# Side-chain swaps in an antibody Fv designed against a DNA damage-inducible protein

The target is a DNA damage-inducible protein from Enterobacteriaceae: MRINITLDKEQKIGQQIVDAFQNELTRKVRCAFPTTRVTVKKGSVTGVELLGFDKESDREALDGILQEVWEDEGWR

The starting Fv, numbered sequentially along each chain, is: VH: EVQLVESGGGLVQPGGSLRLSCAASGFKLFVENMHWVRQAPGKGLEWVASIWDMFDLTSYADSVKGRFTISADTSKNTAYLQMNSLRAEDTAVYYCARGDYSSSNGYKTGRNNPFGYWGQGTLVTVSS VL: DIQMTQSPSSLSASVGDRVTITCRASQSISNGLAWYQQKPGKAPKLLIYSSSTLQSGVPSRFSGSRSGTDFTLTISSLQPEDFATYYCQQYYSTPFTFGQGTKVEIK

Modelled complex:
């Protein structure tokens, strides 16, 4: 199972924040999905890719985790 | 179960205002790229506006720029389309849609994606 | 803006027929092309994305192809539930634009 997040330059997010987001998201996701690899990188087009998560309930759970991590700015 | 429920449509005079709502359940609207697409009676589909609230990204069709504003309220899991200075040509069924797709091995949401899930629409009629 | 020219505007076909609908982009859109099915009074449903990839749950009788800026939706053996209007859409760049639609009617 993998989560790939790409952030384009329009997001204006520094590499330190990208790395911190990756680390915190990895920690939170692995509480529910222990083997998940999370990659957050800068790229040409912003996107979120959830691979190996084939249940609708998994998507809802991952959406909730993404929202929780993003709204909790304590990891920055 | 995923649901998108549009509301707030109705009859309005030219120059008037109306606010549409898209209430989402079964997923978090904040983390998804959401769109408004309209269809005039007997006509084709027209993209209107997009919001990806998590990334603070919005975009608009030229036909509605300066008149329409897309927004979202994370606490209500709801997107909005504020429509001002309405014209007869704005008469349409307005759909909200989630900008994603699914494959045999996962899901992808993105800024430039097809519209993978749609609500049932709300009718806006602009006439004197 | 990228214009999508869809043809034909309508066609009549019988159950079991092979149906082909085409869409041309006014400029390169790479594989950023989707196909939708819409039945009367209903919202559109995504069938094909990335020009040729089936959305999950879509029957294998639907297929898509690309040649440069020309895109084709094919229904290999038309079924009763396939009588609908079909739209192509580019999602390569904003503003996202649709073809004008193709109504597939029972003969």
């Amino acid at each position: 199972m993998r989560i790939n997040i790409t952030l384009d330059k329009e997001q204006k997010i520094g590499q330190q924040i990208v790395d911190a987001f990756q680390n915190e998201l990895t920690r939170k996701v692995r509480c529910a999905f222990p083997t998940t690899r999370v990659t957050v990188k800068k790229g040409s087009v912003t996107g979120v890719e959830l691979l190996g998560f084939d249940k609708e309930s998994d998507r809802e759970a991952l959406d909730g985790i993404l929202q929780e991590v993003w709204e909790d700015e304590g990891w920055r | 179960e995923v649901q998108l429920v549009e509301s707030g449509g109705g009859l309005v005079q030219p120059g008037g205002s109306l606010r549409l709502s898209c209430a989402a359940s079964g997923f978090k609207l904040f983390v998804e790229n959401m769109h408004w697409v309209r269809q005039a009676p007997g006509k084709g589909l027209e993209w209107v506006a997009s919001i990806w609230d998590m990334f603070d990204l919005t975009s608009y069709a030229d036909s509605v720029k300066g008149r329409f504003t897309i927004s979202a309220d994370t606490s209500k899991n709801t997107a909005y389309l504020q429509m001002n200075s309405l014209r007869a040509e704005d008469t349409a069924v307005y759909y909200c849609a989630r900008g994603d797709y699914s494959s045999s091995n996962g899901y992808k949401t993105g800024r430039n994606n097809p519209f993978g899930y749609w609500g049932q629409g709300t009718l806006v009629t602009v006439s004197s | 803006d990228i214009q999508m020219t869809q043809s034909p505007s309508s066609l009549s076909a019988s159950v079991g027929d092979r149906v082909t609908i085409t869409c041309r982009a006014s400029q390169s859109i790479s594989n950023g092309l989707a196909w939708y099915q819409q039945k009367p009074g209903k919202a559109p449903k995504l069938l094909i994305y990335s020009s040729s990839t089936l959305q999950s749950g879509v029957p294998s009788r639907f297929s898509g192809s690309r040649s440069g800026t020309d895109f084709t939706l094919t229904i290999s053996s038309l079924q009763p539930e396939d009588f609908a209007t079909y739209y192509c859409q580019q999602y390569y760049s904003t503003p996202f634009t649709f073809g004008q639609g193709t109504k597939v009617e029972i003969k």

All structures and binding outcomes here are computed predictions, not measurements.

## Variant 1: heavy G106->S

Heavy G106->S, in CDR-H3, is disfavored by the calculation. In the parent, which at this stage is the starting design, the glycine grazes target L50 to F53, where a strand runs into a loop. The variant cannot be placed reliably on the target. Glycine may supply a backbone shape or close approach that even serine hinders.

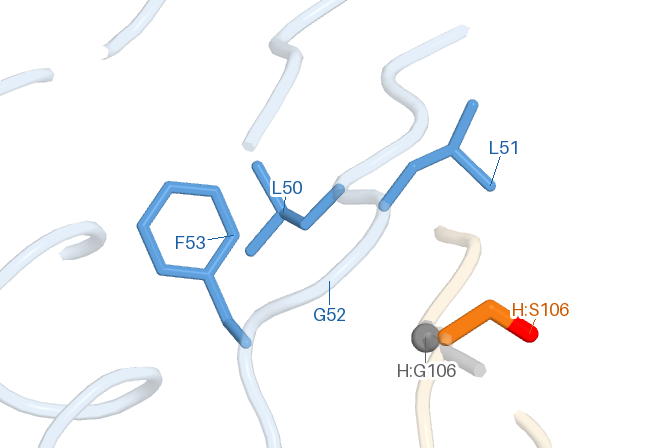
Heavy G106->S beside target L50 to F53, with the old side chain gray, the new one orange and target residues blue. These views use one predicted model apiece and draw its polar contacts as dashes; the text goes by what most predictions agree on, which may be fewer bonds.

## Variant 2: heavy E32->L

The modelled interface deteriorates sharply with heavy E32->L, in CDR-H1. The glutamate forms a salt bridge with target R59, although it also lies near the like-charged target D63. Leucine cannot pair with arginine, and no dependable complex emerges. The salt bridge apparently outweighs any repulsion.

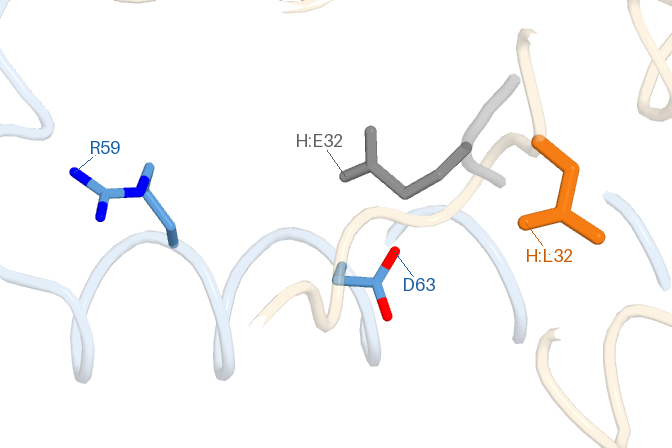
Heavy E32->L with target R59 and D63.

## Variant 3: heavy V31->I

Heavy V31->I is predicted to be very damaging. This CDR-H1 valine nestles against D63, L66 and Q67 on a target helix. Isoleucine adds only one carbon, yet the binding arrangement becomes uncertain, suggesting little spare room.

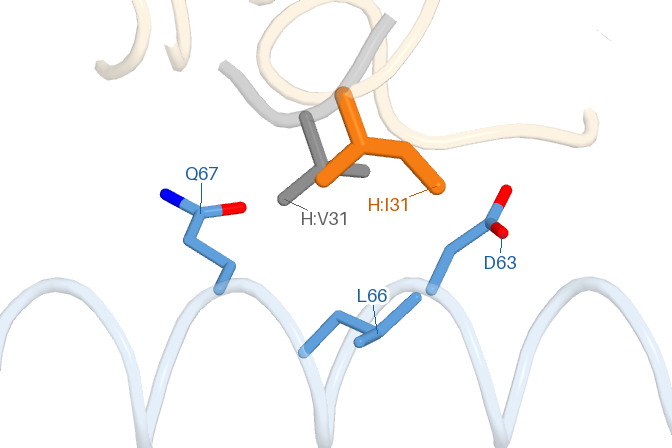
Heavy V31->I with target D63, L66 and Q67.

## Variant 4: heavy F27->L

The calculation strongly disfavors heavy F27->L. The phenylalanine only skims target E60 and D63, so its contacts do not explain why the variant lacks a convincing placement. The ring may instead support the shape of CDR-H1.

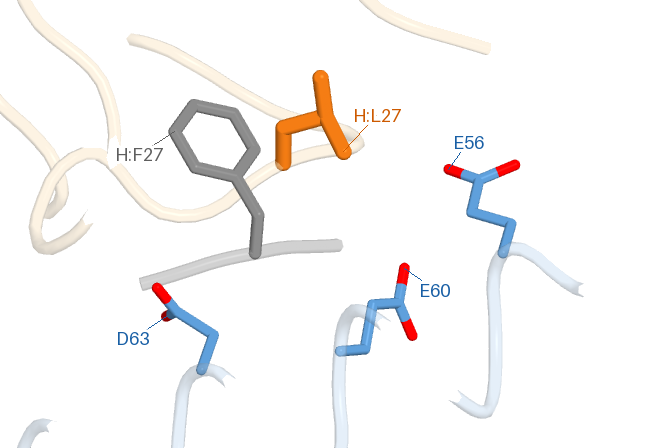
Heavy F27->L near target E56, E60 and D63.

## Variant 5: heavy G106->H

Heavy G106->H is predicted to be harmful. It puts a ring where glycine lightly meets target L50 to F53, and the complex is again poorly defined. With a small and a large replacement both disfavored, this position seems best suited to having no side chain.

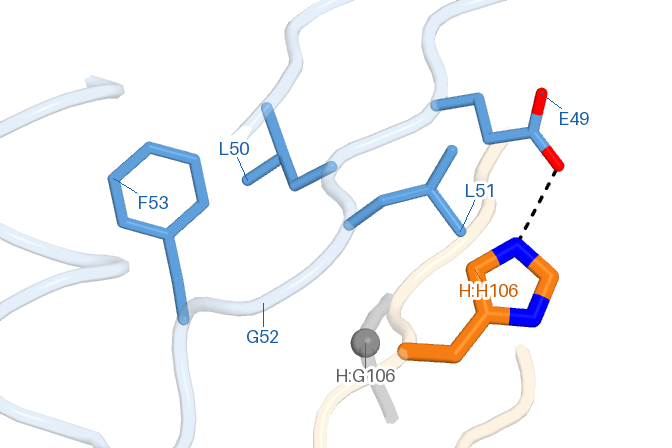
Heavy G106->H beside target E49 to F53.

## Variant 6: heavy V31->K

With heavy V31->K, the modelled interface deteriorates badly. A long, charged chain replaces the compact valine against target D63, L66 and Q67. Lysine could in principle pair with the aspartate, but no credible arrangement is found. As with isoleucine, size is a plausible obstacle.

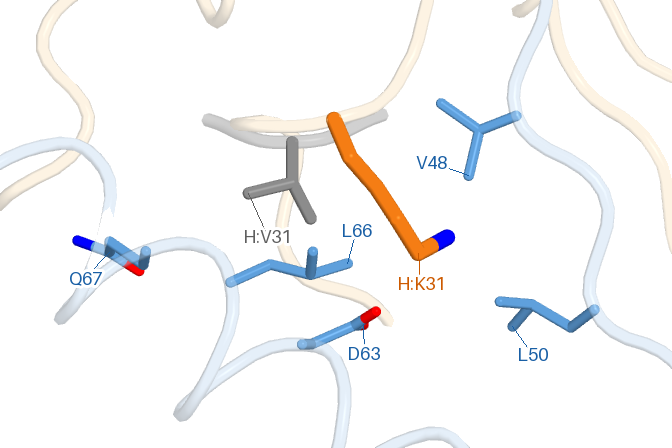
Heavy V31->K with target V48, L50, D63, L66 and Q67.

## Variant 7: heavy F55->Y

Heavy F55->Y, in CDR-H2, is predicted to be highly damaging. The phenylalanine lies against target L7, Q11, T46 and V48, with a backbone hydrogen bond to Q11. Adding a hydroxyl leaves the variant without a reliable placement, perhaps because this partly nonpolar patch accommodates polar groups poorly.

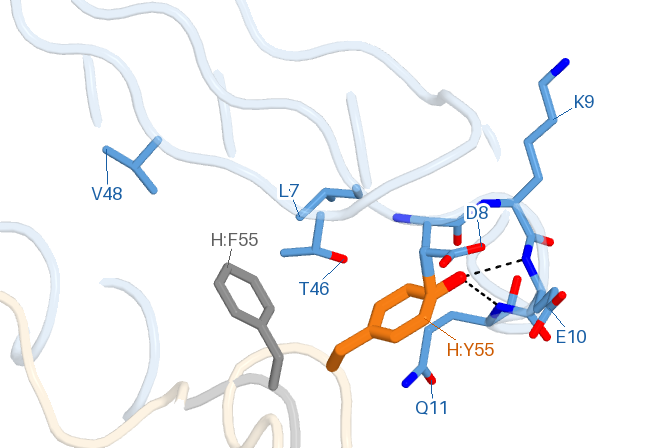
Heavy F55->Y with target L7 to Q11, T46 and V48.

## Variant 8: heavy T58->I

Heavy T58->I is favored by the calculation, and this variant becomes the parent. Neither residue at this CDR-H2 position makes lasting contact with the target. Elsewhere, heavy F30 gains contact with target E71. The benefit is presumably indirect, possibly through the way the loop is held.

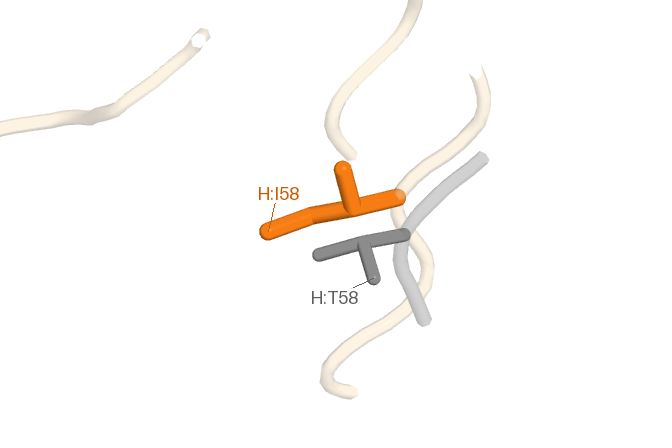
Heavy T58->I, with no target residue close enough to be drawn.

## Variant 9: heavy V31->I

On the new parent, heavy V31->I is predicted to be harmful. This time the complex is defined: isoleucine meets the same target D63, L66 and Q67 as valine, and heavy F55 gains contact with target V48. These contacts do not explain the decline, though a tight fit remains plausible. Valine stays.

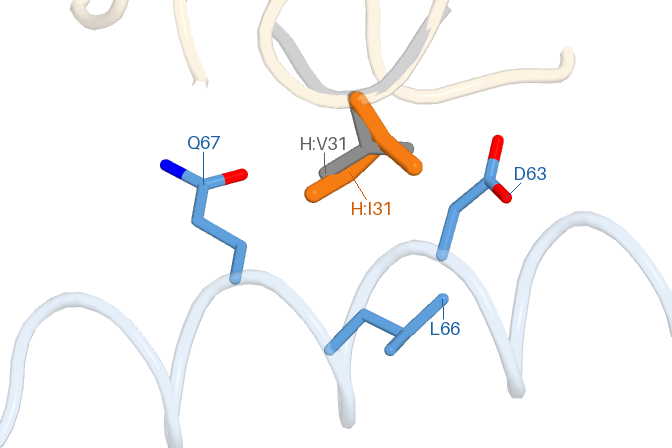
Heavy V31->I with target D63, L66 and Q67.

## Variant 10: heavy G26->H/F55->N

The pair heavy G26->H/F55->N is strongly disfavored by the calculation. In the parent, the CDR-H1 glycine brushes target E60, while the phenylalanine contacts target L7, Q11, T46 and W70. The variant has no trustworthy placement. Replacing a hydrophobic ring with a small polar amide is a plausible cause, but the histidine may also contribute.

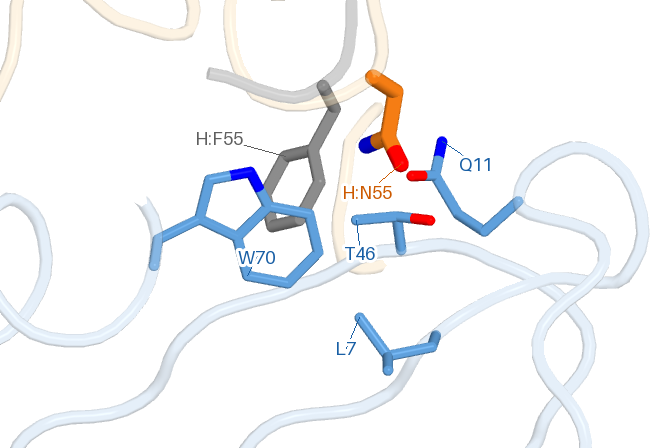
Heavy F55->N laid onto the parent's pose, with target L7, Q11, T46 and W70.

## Variant 11: heavy Y107->F

Heavy Y107->F, in CDR-H3, is predicted to be tolerated, with no clear gain. Both residues contact target R59 and form a main-chain hydrogen bond with target L50, and phenylalanine also lies along target F53 to E56. Salt bridges appear from heavy R98 to target E56 and from heavy K108 to target E49. The hydroxyl seems dispensable, but the extra contacts bring no net advantage, so the parent is unchanged.

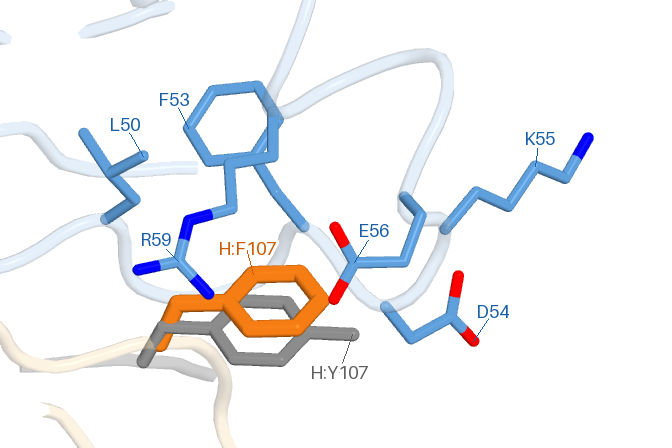
Heavy Y107->F with target L50, F53 to E56 and R59.

## Variant 12: heavy Y107->W/G110->Y

The modelled interface improves with heavy Y107->W/G110->Y, and both CDR-H3 swaps are carried forward. Tyrosine 107 contacts target R59 and bonds to the backbone of target L50; tryptophan instead rests against target R2, N4 and E49 to L51. Glycine 110 only grazes target T46 and G47, whereas the new tyrosine contacts target V48, L50 and R59, hydrogen bonding to R59 and, backbone to backbone, to V48.

Heavy F55 gains target I5 and V48, and heavy L57 gains target T46. CDR-H1 loses a hydrogen bond to target D63 and contacts with Q67 and E71. Broader aromatic coverage of the target's strands may outweigh those losses, but neither swap can be credited alone.

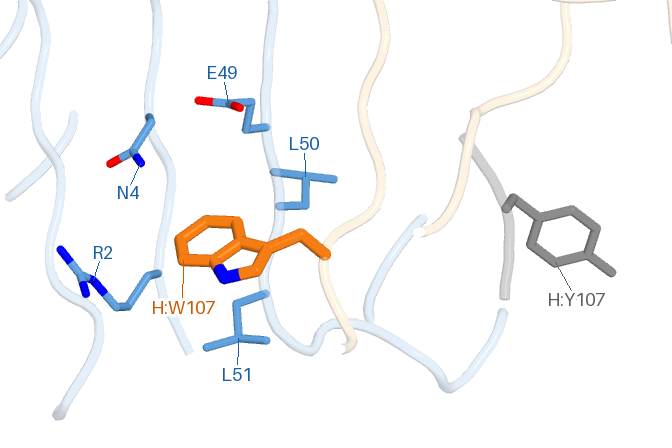
Heavy Y107->W, with the old binder laid onto the new pose, beside target R2, N4 and E49 to L51.

## Variant 13: heavy M54->Q/Y110->Q

Heavy M54->Q/Y110->Q is predicted to be very harmful. The CDR-H2 methionine leans on target W70 and makes a backbone hydrogen bond to it, while the tyrosine covers target V48, L50 and R59. With two glutamines, the complex is no longer well defined. Both swaps reduce hydrophobic surface, and their effects cannot be separated.

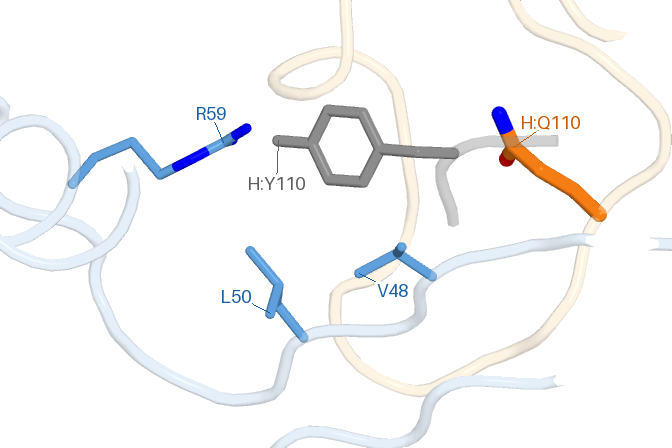
Heavy Y110->Q laid onto the parent's pose, with target V48, L50 and R59.

## Variant 14: heavy F55->Y/Y110->Q

The calculation also heavily disfavors heavy F55->Y/Y110->Q. The swaps alter the ring that meets target I5, L7, T46 and V48 and remove the one that meets target V48, L50 and R59. No dependable placement results. Because F55->Y alone is very damaging in the starting design, this variant says little about glutamine at heavy 110.

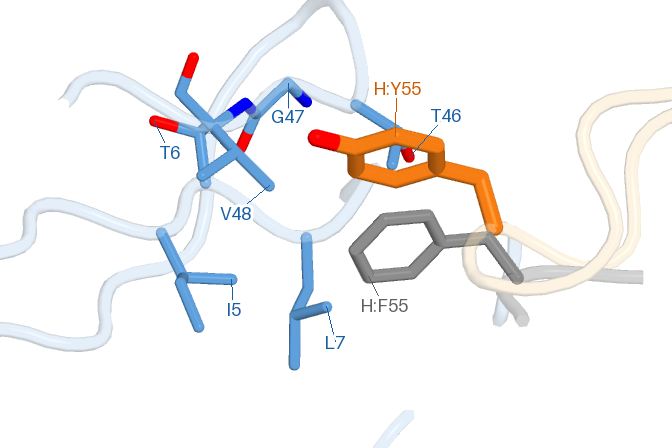
Heavy F55->Y laid onto the parent's pose, with target I5 to L7 and T46 to V48.

## Variant 15: heavy K28->R

Heavy K28->R, in CDR-H1, is predicted to be advantageous and gives the next parent. Arginine keeps the lysine's contacts with target D63 and G64, and adds a backbone hydrogen bond to D63 and a hydrogen bond to Q67. Its longer reach and multiple donors may secure the loop along this helix.

The binder also shifts. Heavy F30 and V31 regain target E71 and Q67, respectively, and heavy F55 trades contact with target I5 for Q11. Heavy W107 leaves target R2 and N4 to lie along F53 to E56 and R59.

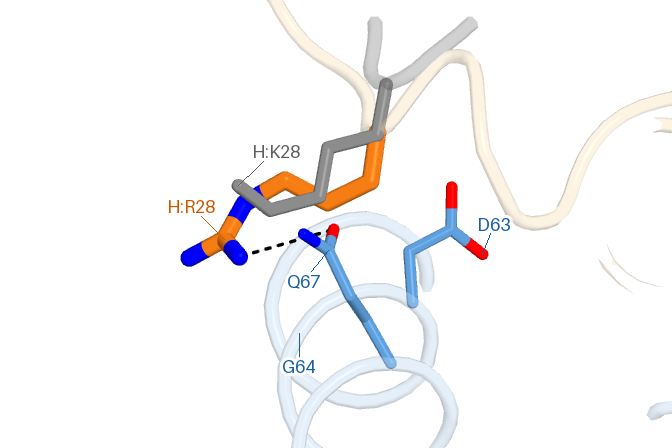
Heavy K28->R with target D63, G64 and Q67.

## Variant 16: heavy L57->W

The modelled interface deteriorates with heavy L57->W, in CDR-H2. Leucine rests against target T46, which the larger tryptophan hardly reaches. The binder moves, so that heavy V31 loses target L66 and Q67, heavy F55 exchanges contact with target Q11 for I5, and heavy W107 returns to target R2 and N4. The bulky ring seems to draw the Fv away from the helix.

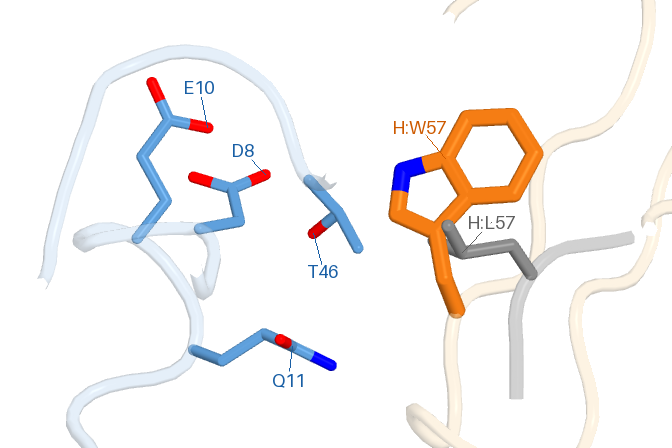
Heavy L57->W near target D8, E10, Q11 and T46.

## Variant 17: heavy W107->L/R111->E

Heavy W107->L/R111->E, both in CDR-H3, is predicted to be severely damaging. Tryptophan lies along target F53 to E56 and R59 and bonds to the L50 backbone, but leucine reaches only target E49. Arginine forms salt bridges with target D8 and E10 and a main-chain bond with T46. Glutamate holds no steady contact, probably because those acids repel it.

Heavy K108 gains a backbone bond to target V48, but heavy V31 loses target L66 and Q67, and the salt bridge from heavy E32 to target R59 disappears.

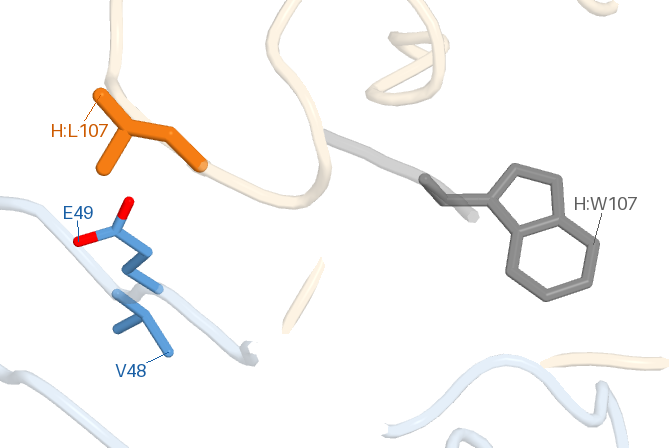
Heavy W107->L, with the old binder laid onto the new pose, beside target V48 and E49.

## Variant 18: heavy W107->L

Alone, heavy W107->L is predicted to be harmful. Leucine again gives up the tryptophan's broad contacts and reaches only target E49. As the binder shifts, heavy K108 takes over the backbone bond to target L50 and pairs with D54, but heavy F30 and V31 lose helix contacts. A flat aromatic ring appears to suit this position better. The decline is smaller than with the pair, implying that R111->E adds a penalty of its own.

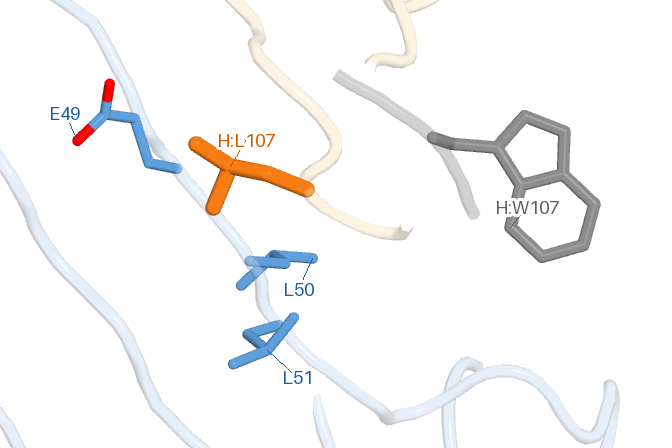
Heavy W107->L, with the old binder laid onto the new pose, beside target E49 to L51.

## The final design

The best design carries heavy K28->R/T58->I/Y107->W/G110->Y: VH: EVQLVESGGGLVQPGGSLRLSCAASGFRLFVENMHWVRQAPGKGLEWVASIWDMFDLISYADSVKGRFTISADTSKNTAYLQMNSLRAEDTAVYYCARGDYSSSNGWKTYRNNPFGYWGQGTLVTVSS VL: DIQMTQSPSSLSASVGDRVTITCRASQSISNGLAWYQQKPGKAPKLLIYSSSTLQSGVPSRFSGSRSGTDFTLTISSLQPEDFATYYCQQYYSTPFTFGQGTKVEIK

The calculation favors it strongly over the start, although confidence in its modelled interface is only moderate. In this complex, heavy Y110 lies against target G47 and E49 and hydrogen bonds to E49.

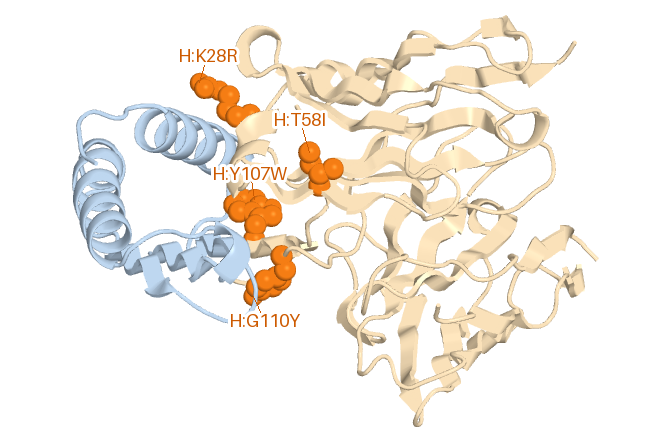
The whole final complex, with the target pale blue, the binder pale orange and side chains that differ from the start as orange spheres.

## What this target wants from a binder

The heavy chain carries the predicted interface. Along the target helix from D63 to E71, the predictions favor arginine at heavy 28 and a compact valine at heavy 31, with heavy F30 and M54 against target W70. The patch around target L7, T46 and V48 suits phenylalanine at heavy 55, with leucine at heavy 57 beside T46.

CDR-H3 forms backbone hydrogen bonds along target T46 to G52. Here the predictions favor glycine at heavy 106 and an aromatic ring at 107, with the W107 and Y110 gain shown only as a pair. They also favor complementary charges: an acid at heavy 32 for target R59, and arginine at heavy 111 for target D8 and E10. With little or no direct contact, heavy F27 and I58 still appear to matter.

The calculations argue against enlarging heavy 31, 57 or 106, adding polarity at 55, replacing the rings at 27 or 107 with leucine, and removing or reversing those paired charges.